# Fitting a minibinder to TsaE, change by change

Let us begin with a phenylalanine. It sat in a loop of our target, the tRNA threonylcarbamoyladenosine biosynthesis protein TsaE from Bacteroidota, facing a 74-residue minibinder. All the structures and binding effects that follow were computed, and none was measured.

The target: MQIQEFHCPSLSELSETARQVLAYGKERTVWLFEGEMGAGKTTFIKALCGVLGVSQTVQSPTFALVNEYATQAGETVYHFDFYRIKSEIEALDLGVEEYFDSGAYCFVEWPSLIPNLWPPDALLVSIIPNPDDSRTIRVQS

The starting binder: DLSYLARIVVVELRDKKTGELIEEAESNVPTERNVKIMARNMVEEAEEKGIEDVETYRGTKADPELKKVEGLNQ

That residue, target Phe63, met the binder's second strand and second helix. From here on, changed residues belong to the binder, and the partners they touched belong to the target. Each mutant was built on the best design so far and compared with it.

## Isoleucine in place of Arg40

Arg40, in the second helix, lay against target Lys86 and formed a salt bridge with Glu90. With isoleucine there, predicted binding was reduced. The mutant could not be placed reliably, perhaps because a hydrocarbon cannot replace that charge pairing.

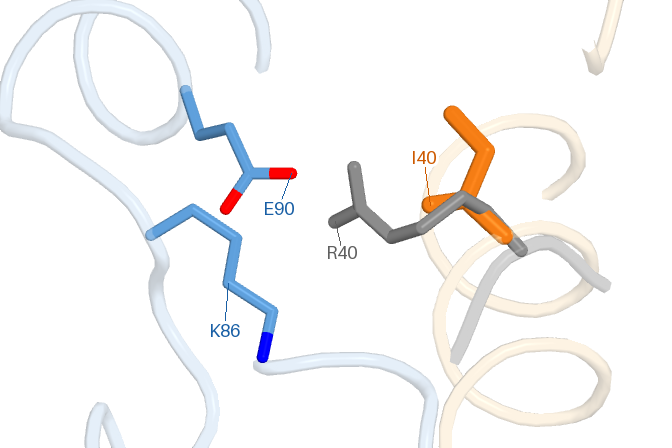
Isoleucine (orange) in place of Arg40 (gray), with target Lys86 and Glu90 (blue). Each close-up shows one of several predicted models, with close polar atoms joined by dashes; the text counts only contacts that most of the models share.

## Threonine in place of Ala25

On the second strand, Ala25 touched target Phe63. Threonine left predicted binding unchanged. It met the same ring, apparently gaining nothing from its extra bulk, so alanine stayed.

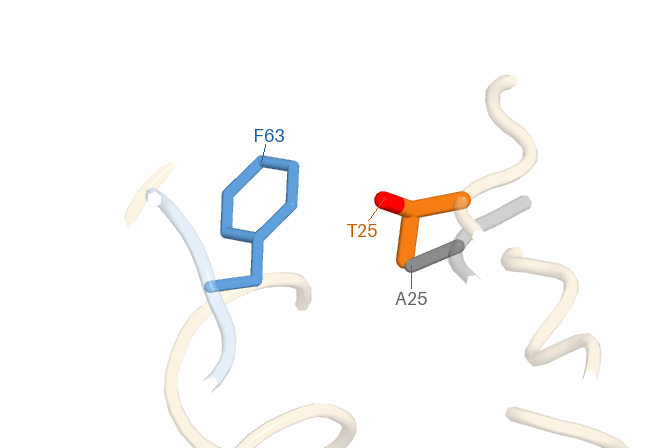
Threonine in place of Ala25, with target Phe63.

## Tyrosine in place of Asn34

Asn34, in the second helix, only grazed target Ala64, Val66 and Leu94. The tyrosine mutant was a poorer predicted binder. No dependable pose emerged; possibly its hydroxyl was ill suited to this greasy patch.

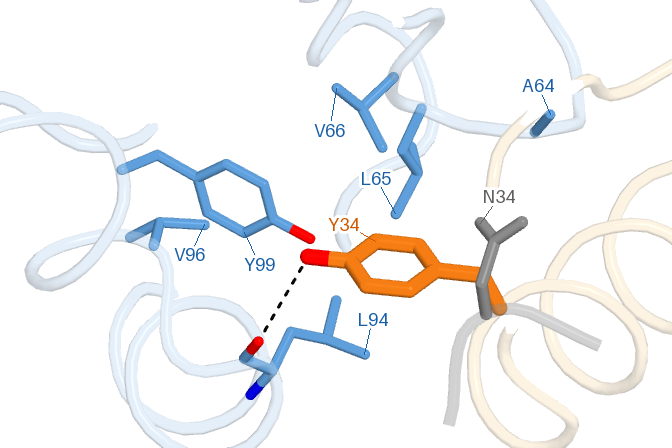
Tyrosine in place of Asn34, with target Ala64, Val66, Leu94 and Tyr99.

## Methionine in place of Arg7

From the first helix, Arg7 brushed target Glu68. Methionine was predicted to be harmless, though it was not kept. It made no lasting contact, suggesting a peripheral position.

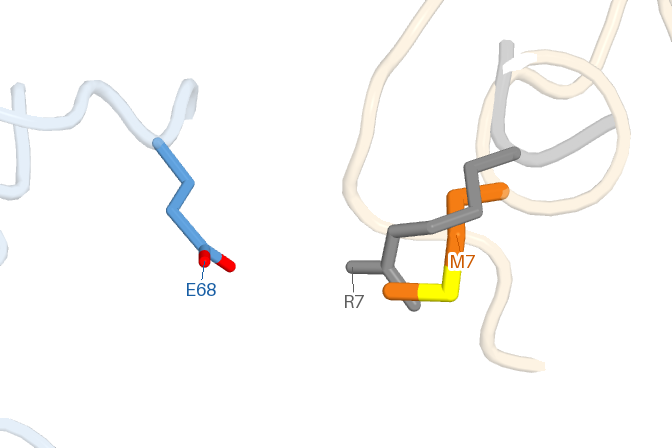
Methionine in place of Arg7, with target Glu68.

## Phenylalanine in place of Asn34, valine in place of Ile37

While Asn34 skimmed the greasy patch, Ile37, a helical turn away, rested on target Leu65 and Leu94. Together, these changes were expected to enhance affinity, and both were carried forward. Phe34 settled against target Leu65, Val66, Leu94 and Tyr99; Val37 kept only Leu65, and binder Ala25 left Phe63. Burying a nonpolar ring could explain the gain, but neither change was tried alone.

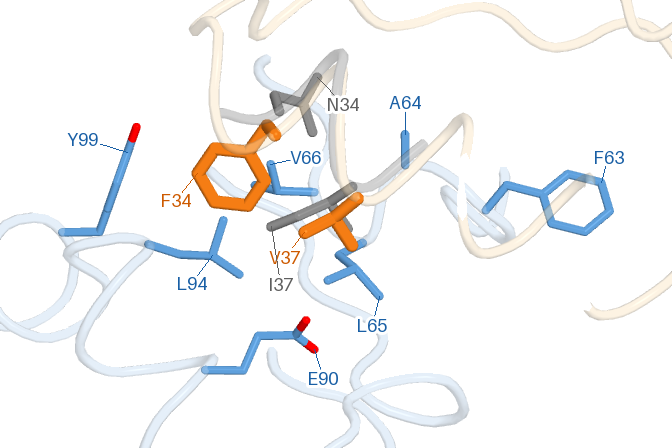
Phenylalanine in place of Asn34 and valine in place of Ile37, with target Leu65, Val66, Leu94 and Tyr99.

## Aspartate in place of Glu44

Further along that helix, Glu44 formed a salt bridge with target Lys86. Shortening it to aspartate left the modelled interaction about the same. The bridge survived, so either length seemed adequate, and the best design so far kept glutamate.

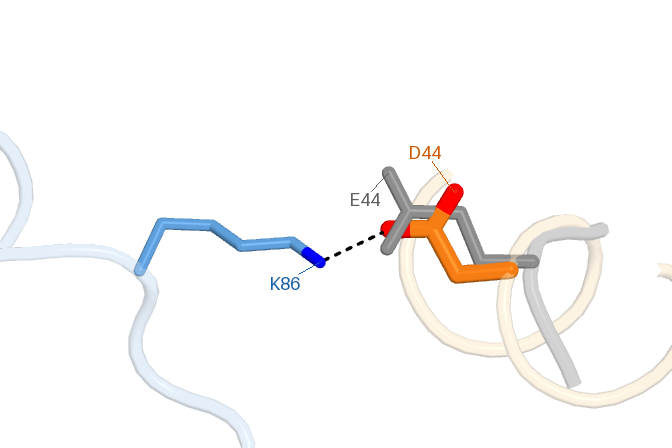
Aspartate in place of Glu44, with target Lys86.

## Isoleucine in place of Met38, leucine in place of Met42

Both methionines pressed on target Phe63 from the second helix, and Met38 also reached Ala64. Predicted binding was sharply reduced. The replacements kept those partners and binder Ala25 regained Phe63, but binder Val29 lost its packing on Glu68, and binder Phe34 lost Tyr99. Branched side chains may have fitted less comfortably than flexible methionines, shifting the binder.

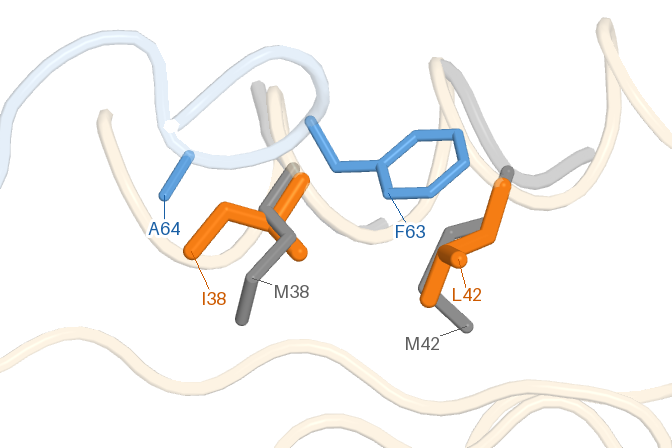
Isoleucine in place of Met38 and leucine in place of Met42, with target Phe63 and Ala64.

## Phenylalanine in place of Met42, glutamine in place of Glu45

Met42 and its helix neighbor Glu45 both touched target Phe63, and Glu45 also lay against Arg84 in a salt bridge. The modelled interaction got much weaker, with no trustworthy pose. Crowding at Phe63, the missing charge, or both could have been responsible.

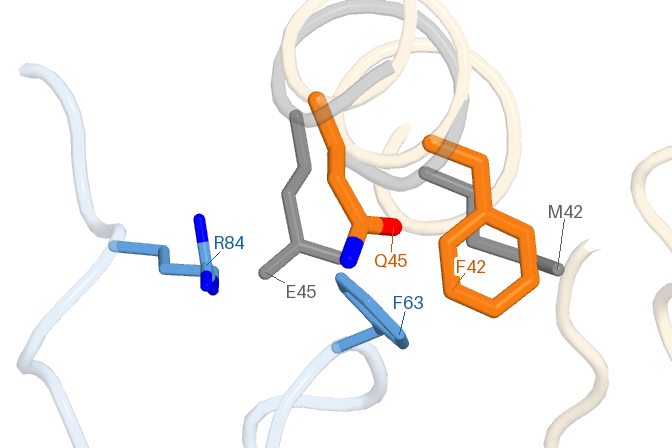
Phenylalanine in place of Met42 and glutamine in place of Glu45, overlaid on the earlier design's pose, with target Phe63 and Arg84.

## Tyrosine in place of Arg33, arginine in place of Glu44

Early in the second helix, Arg33 hydrogen-bonded to the backbone of target Asp93, while Glu44 paired with Lys86. This combination was predicted to be very harmful. Its placement was uncertain, but arginine might have repelled Lys86, and tyrosine might have missed the backbone bond.

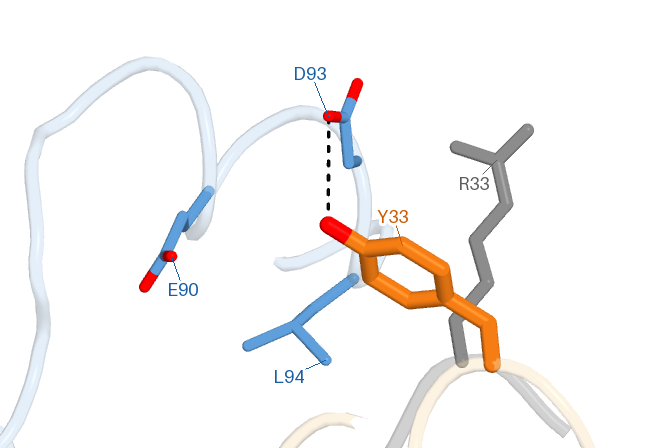
Tyrosine in place of Arg33, with target Glu90, Asp93 and Leu94.

## Asparagine in place of Arg40, leucine in place of Glu44

Recall that Arg40 bridged to target Glu90, and Glu44 to Lys86. Making both neutral was expected to reduce affinity. Asn40 scarcely reached Lys86, and Leu44 found no stable partner. New packing elsewhere, including binder Arg33 on target Leu94, apparently could not make up for the salt bridges.

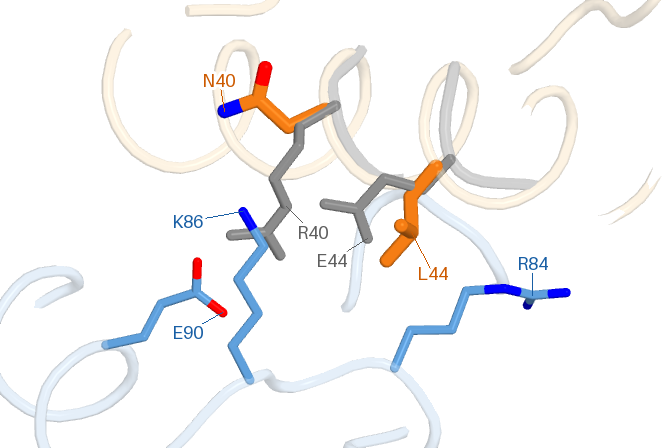
Asparagine in place of Arg40 and leucine in place of Glu44, with target Lys86 and Glu90.

## Tyrosine in place of Asn41

From mid-helix, Asn41 hydrogen-bonded to the backbone of target Phe63 and nestled against Phe63 and Arg84. Tyrosine made a poorer predicted binder. It kept that packing and bonded to Glu90, but the backbone bond vanished, as did binder Arg40's packing on Lys86. Those losses seemingly outweighed the gains.

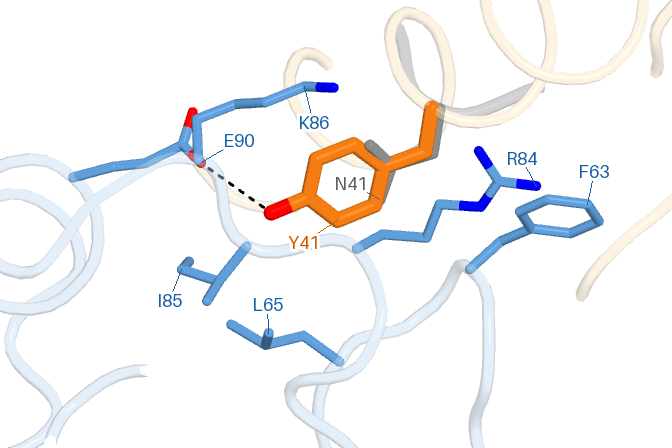
Tyrosine in place of Asn41, with target Phe63, Arg84 and Glu90.

## Aspartate in place of Glu45

Glu45 leaned on target Phe63 and Arg84, pairing with the arginine's charge. With aspartate, predicted binding was improved, and this became the best design so far. Asp45 kept the same contacts, while binder Ala25 returned to Phe63. A snugger fit is conceivable, but the contacts hardly explain the gain.

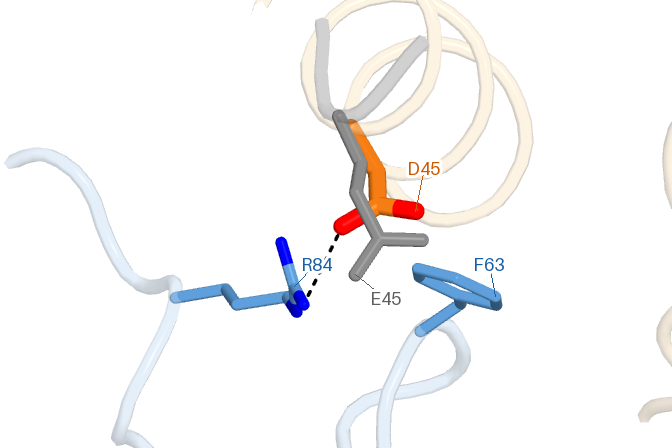
Aspartate in place of Glu45, with target Phe63 and Arg84.

## Leucine in place of Phe34, glutamate in place of Met38

Phe34 covered target Leu65, Val66, Leu94 and Tyr99, while Met38 lay on Phe63 and Ala64. Here the modelled interaction became far weaker. No convincing pose was found. Leucine may have underfilled the patch, and burying a charge beside Phe63 would probably be costly.

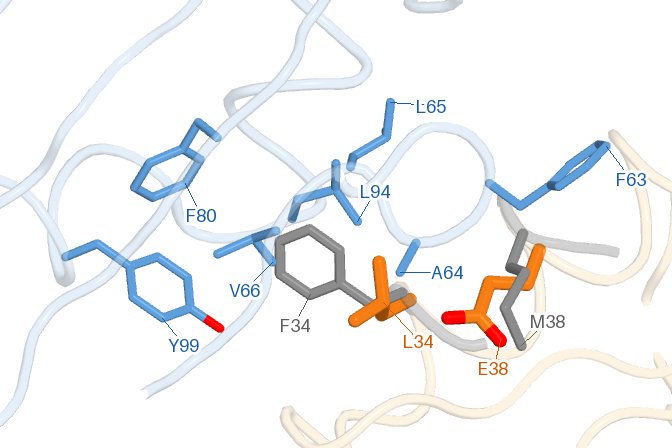
Leucine in place of Phe34 and glutamate in place of Met38, with target Phe63, Leu65, Leu94 and Tyr99.

## Isoleucine in place of Glu23, aspartate in place of Glu44, glutamate in place of Asp45

Glu23 touched target Phe63 from the second strand, Glu44 paired with Lys86, and Asp45 met Phe63 and Arg84. The trio was predicted to be helpful and was kept. Ile23 lay on Phe63 and both salt bridges held, although the restored Glu45 no longer packed against Arg84. A nonpolar neighbor plausibly suited the ring better, but the acids' exchanged lengths may also have mattered.

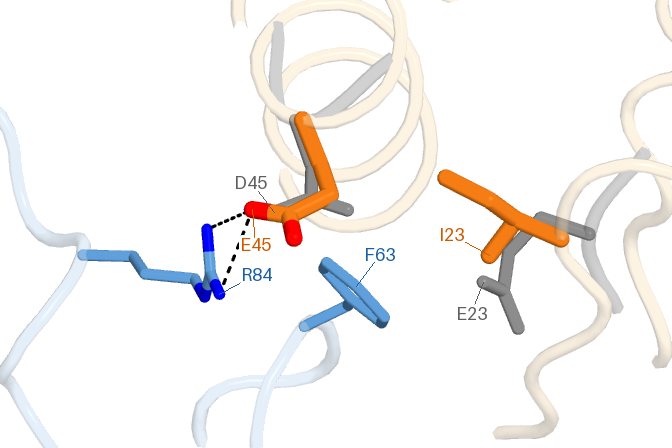
Isoleucine in place of Glu23 and glutamate in place of Asp45, with target Phe63 and Arg84.

## Histidine in place of Arg40

Arg40 still bridged to target Glu90, while lying against the like-charged Lys86. Histidine reduced predicted binding. It had no steady partner, and binder Phe34 lost Leu65, although binder Asn41 bonded to Lys86 and binder Glu48 paired with Arg84. Arginine's reach and charge seemed worth any repulsion.

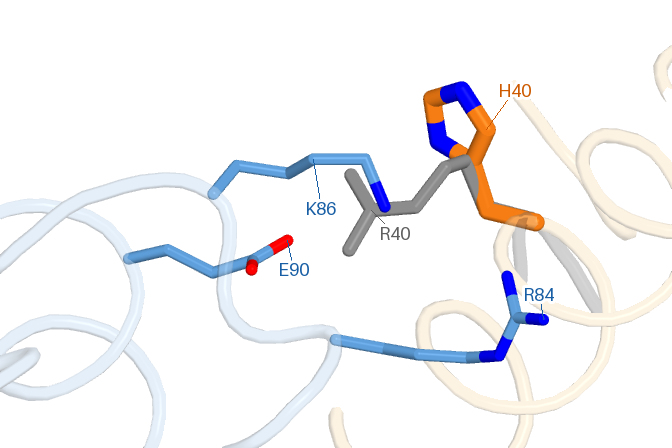
Histidine in place of Arg40, with target Arg84, Lys86 and Glu90.

## Glutamine in place of Asn41

Asn41 held the backbone of target Phe63, and glutamine offered the same amide, one carbon further out. The result was a far poorer predicted binder. Gln41 bonded to the backbone of Arg84 instead and also touched Leu65, while binder Asp44 lost its bridge to Lys86. As with tyrosine, a longer side chain apparently could not reproduce asparagine's geometry.

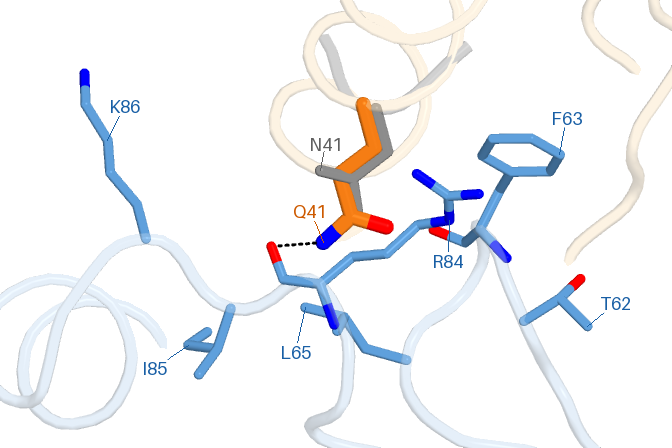
Glutamine in place of Asn41, with target Phe63, Leu65, Arg84 and Lys86.

## Arginine in place of Tyr4, lysine in place of Arg33, glutamine in place of Asn41

Tyr4, in the first helix, grazed target Gln56. Arg33 lay on Asp93 and Leu94, bonding to the Asp93 backbone, and Asn41 held the Phe63 backbone. These changes were predicted to be harmful. Arg4 made no lasting contact, Lys33 kept only the hydrogen bond, and Gln41 again switched its bond to Arg84. Glutamine probably contributed, given its effect alone, though why this decline was milder remained unclear.

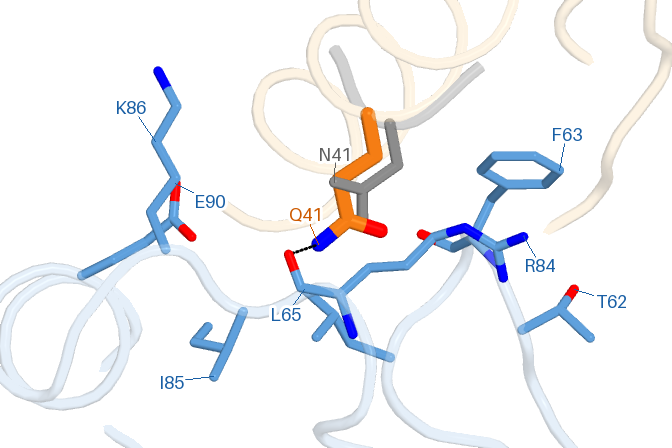
Glutamine in place of Asn41, with target Phe63, Arg84 and Glu90.

## What this target wants from a binder

The best design overall carried isoleucine in place of Glu23, phenylalanine in place of Asn34, valine in place of Ile37 and aspartate in place of Glu44. It was a far better predicted binder than the start, with a confidently modelled interface.

Its sequence: DLSYLARIVVVELRDKKTGELIIEAESNVPTERFVKVMARNMVDEAEEKGIEDVETYRGTKADPELKKVEGLNQ

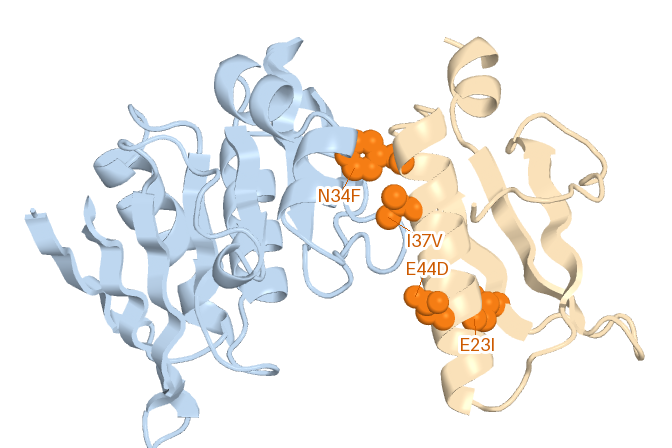
The final complex, with the target pale blue, the binder pale orange and the changed side chains as orange spheres.

So what should you take away? The predictions favored nonpolar side chains around target Phe63, namely binder Ile23, Ala25, Met38 and Met42, with the short amide of Asn41 holding its backbone. Over target Leu65, Val66, Leu94 and Tyr99, they favored binder Phe34 together with Val37. Binder Arg33 and the untested Asn28 and Val29 anchored the design at target Asp93 and around Glu68.

They also favored complementary charges: binder Arg40 for target Glu90, and acids at binder positions 44 and 45 for target Lys86 and Arg84. They argued against lengthening binder Asn41, replacing Arg40 or putting tyrosine at 34. On the evidence of paired changes only, they also disfavored replacing the methionines and giving up either acid.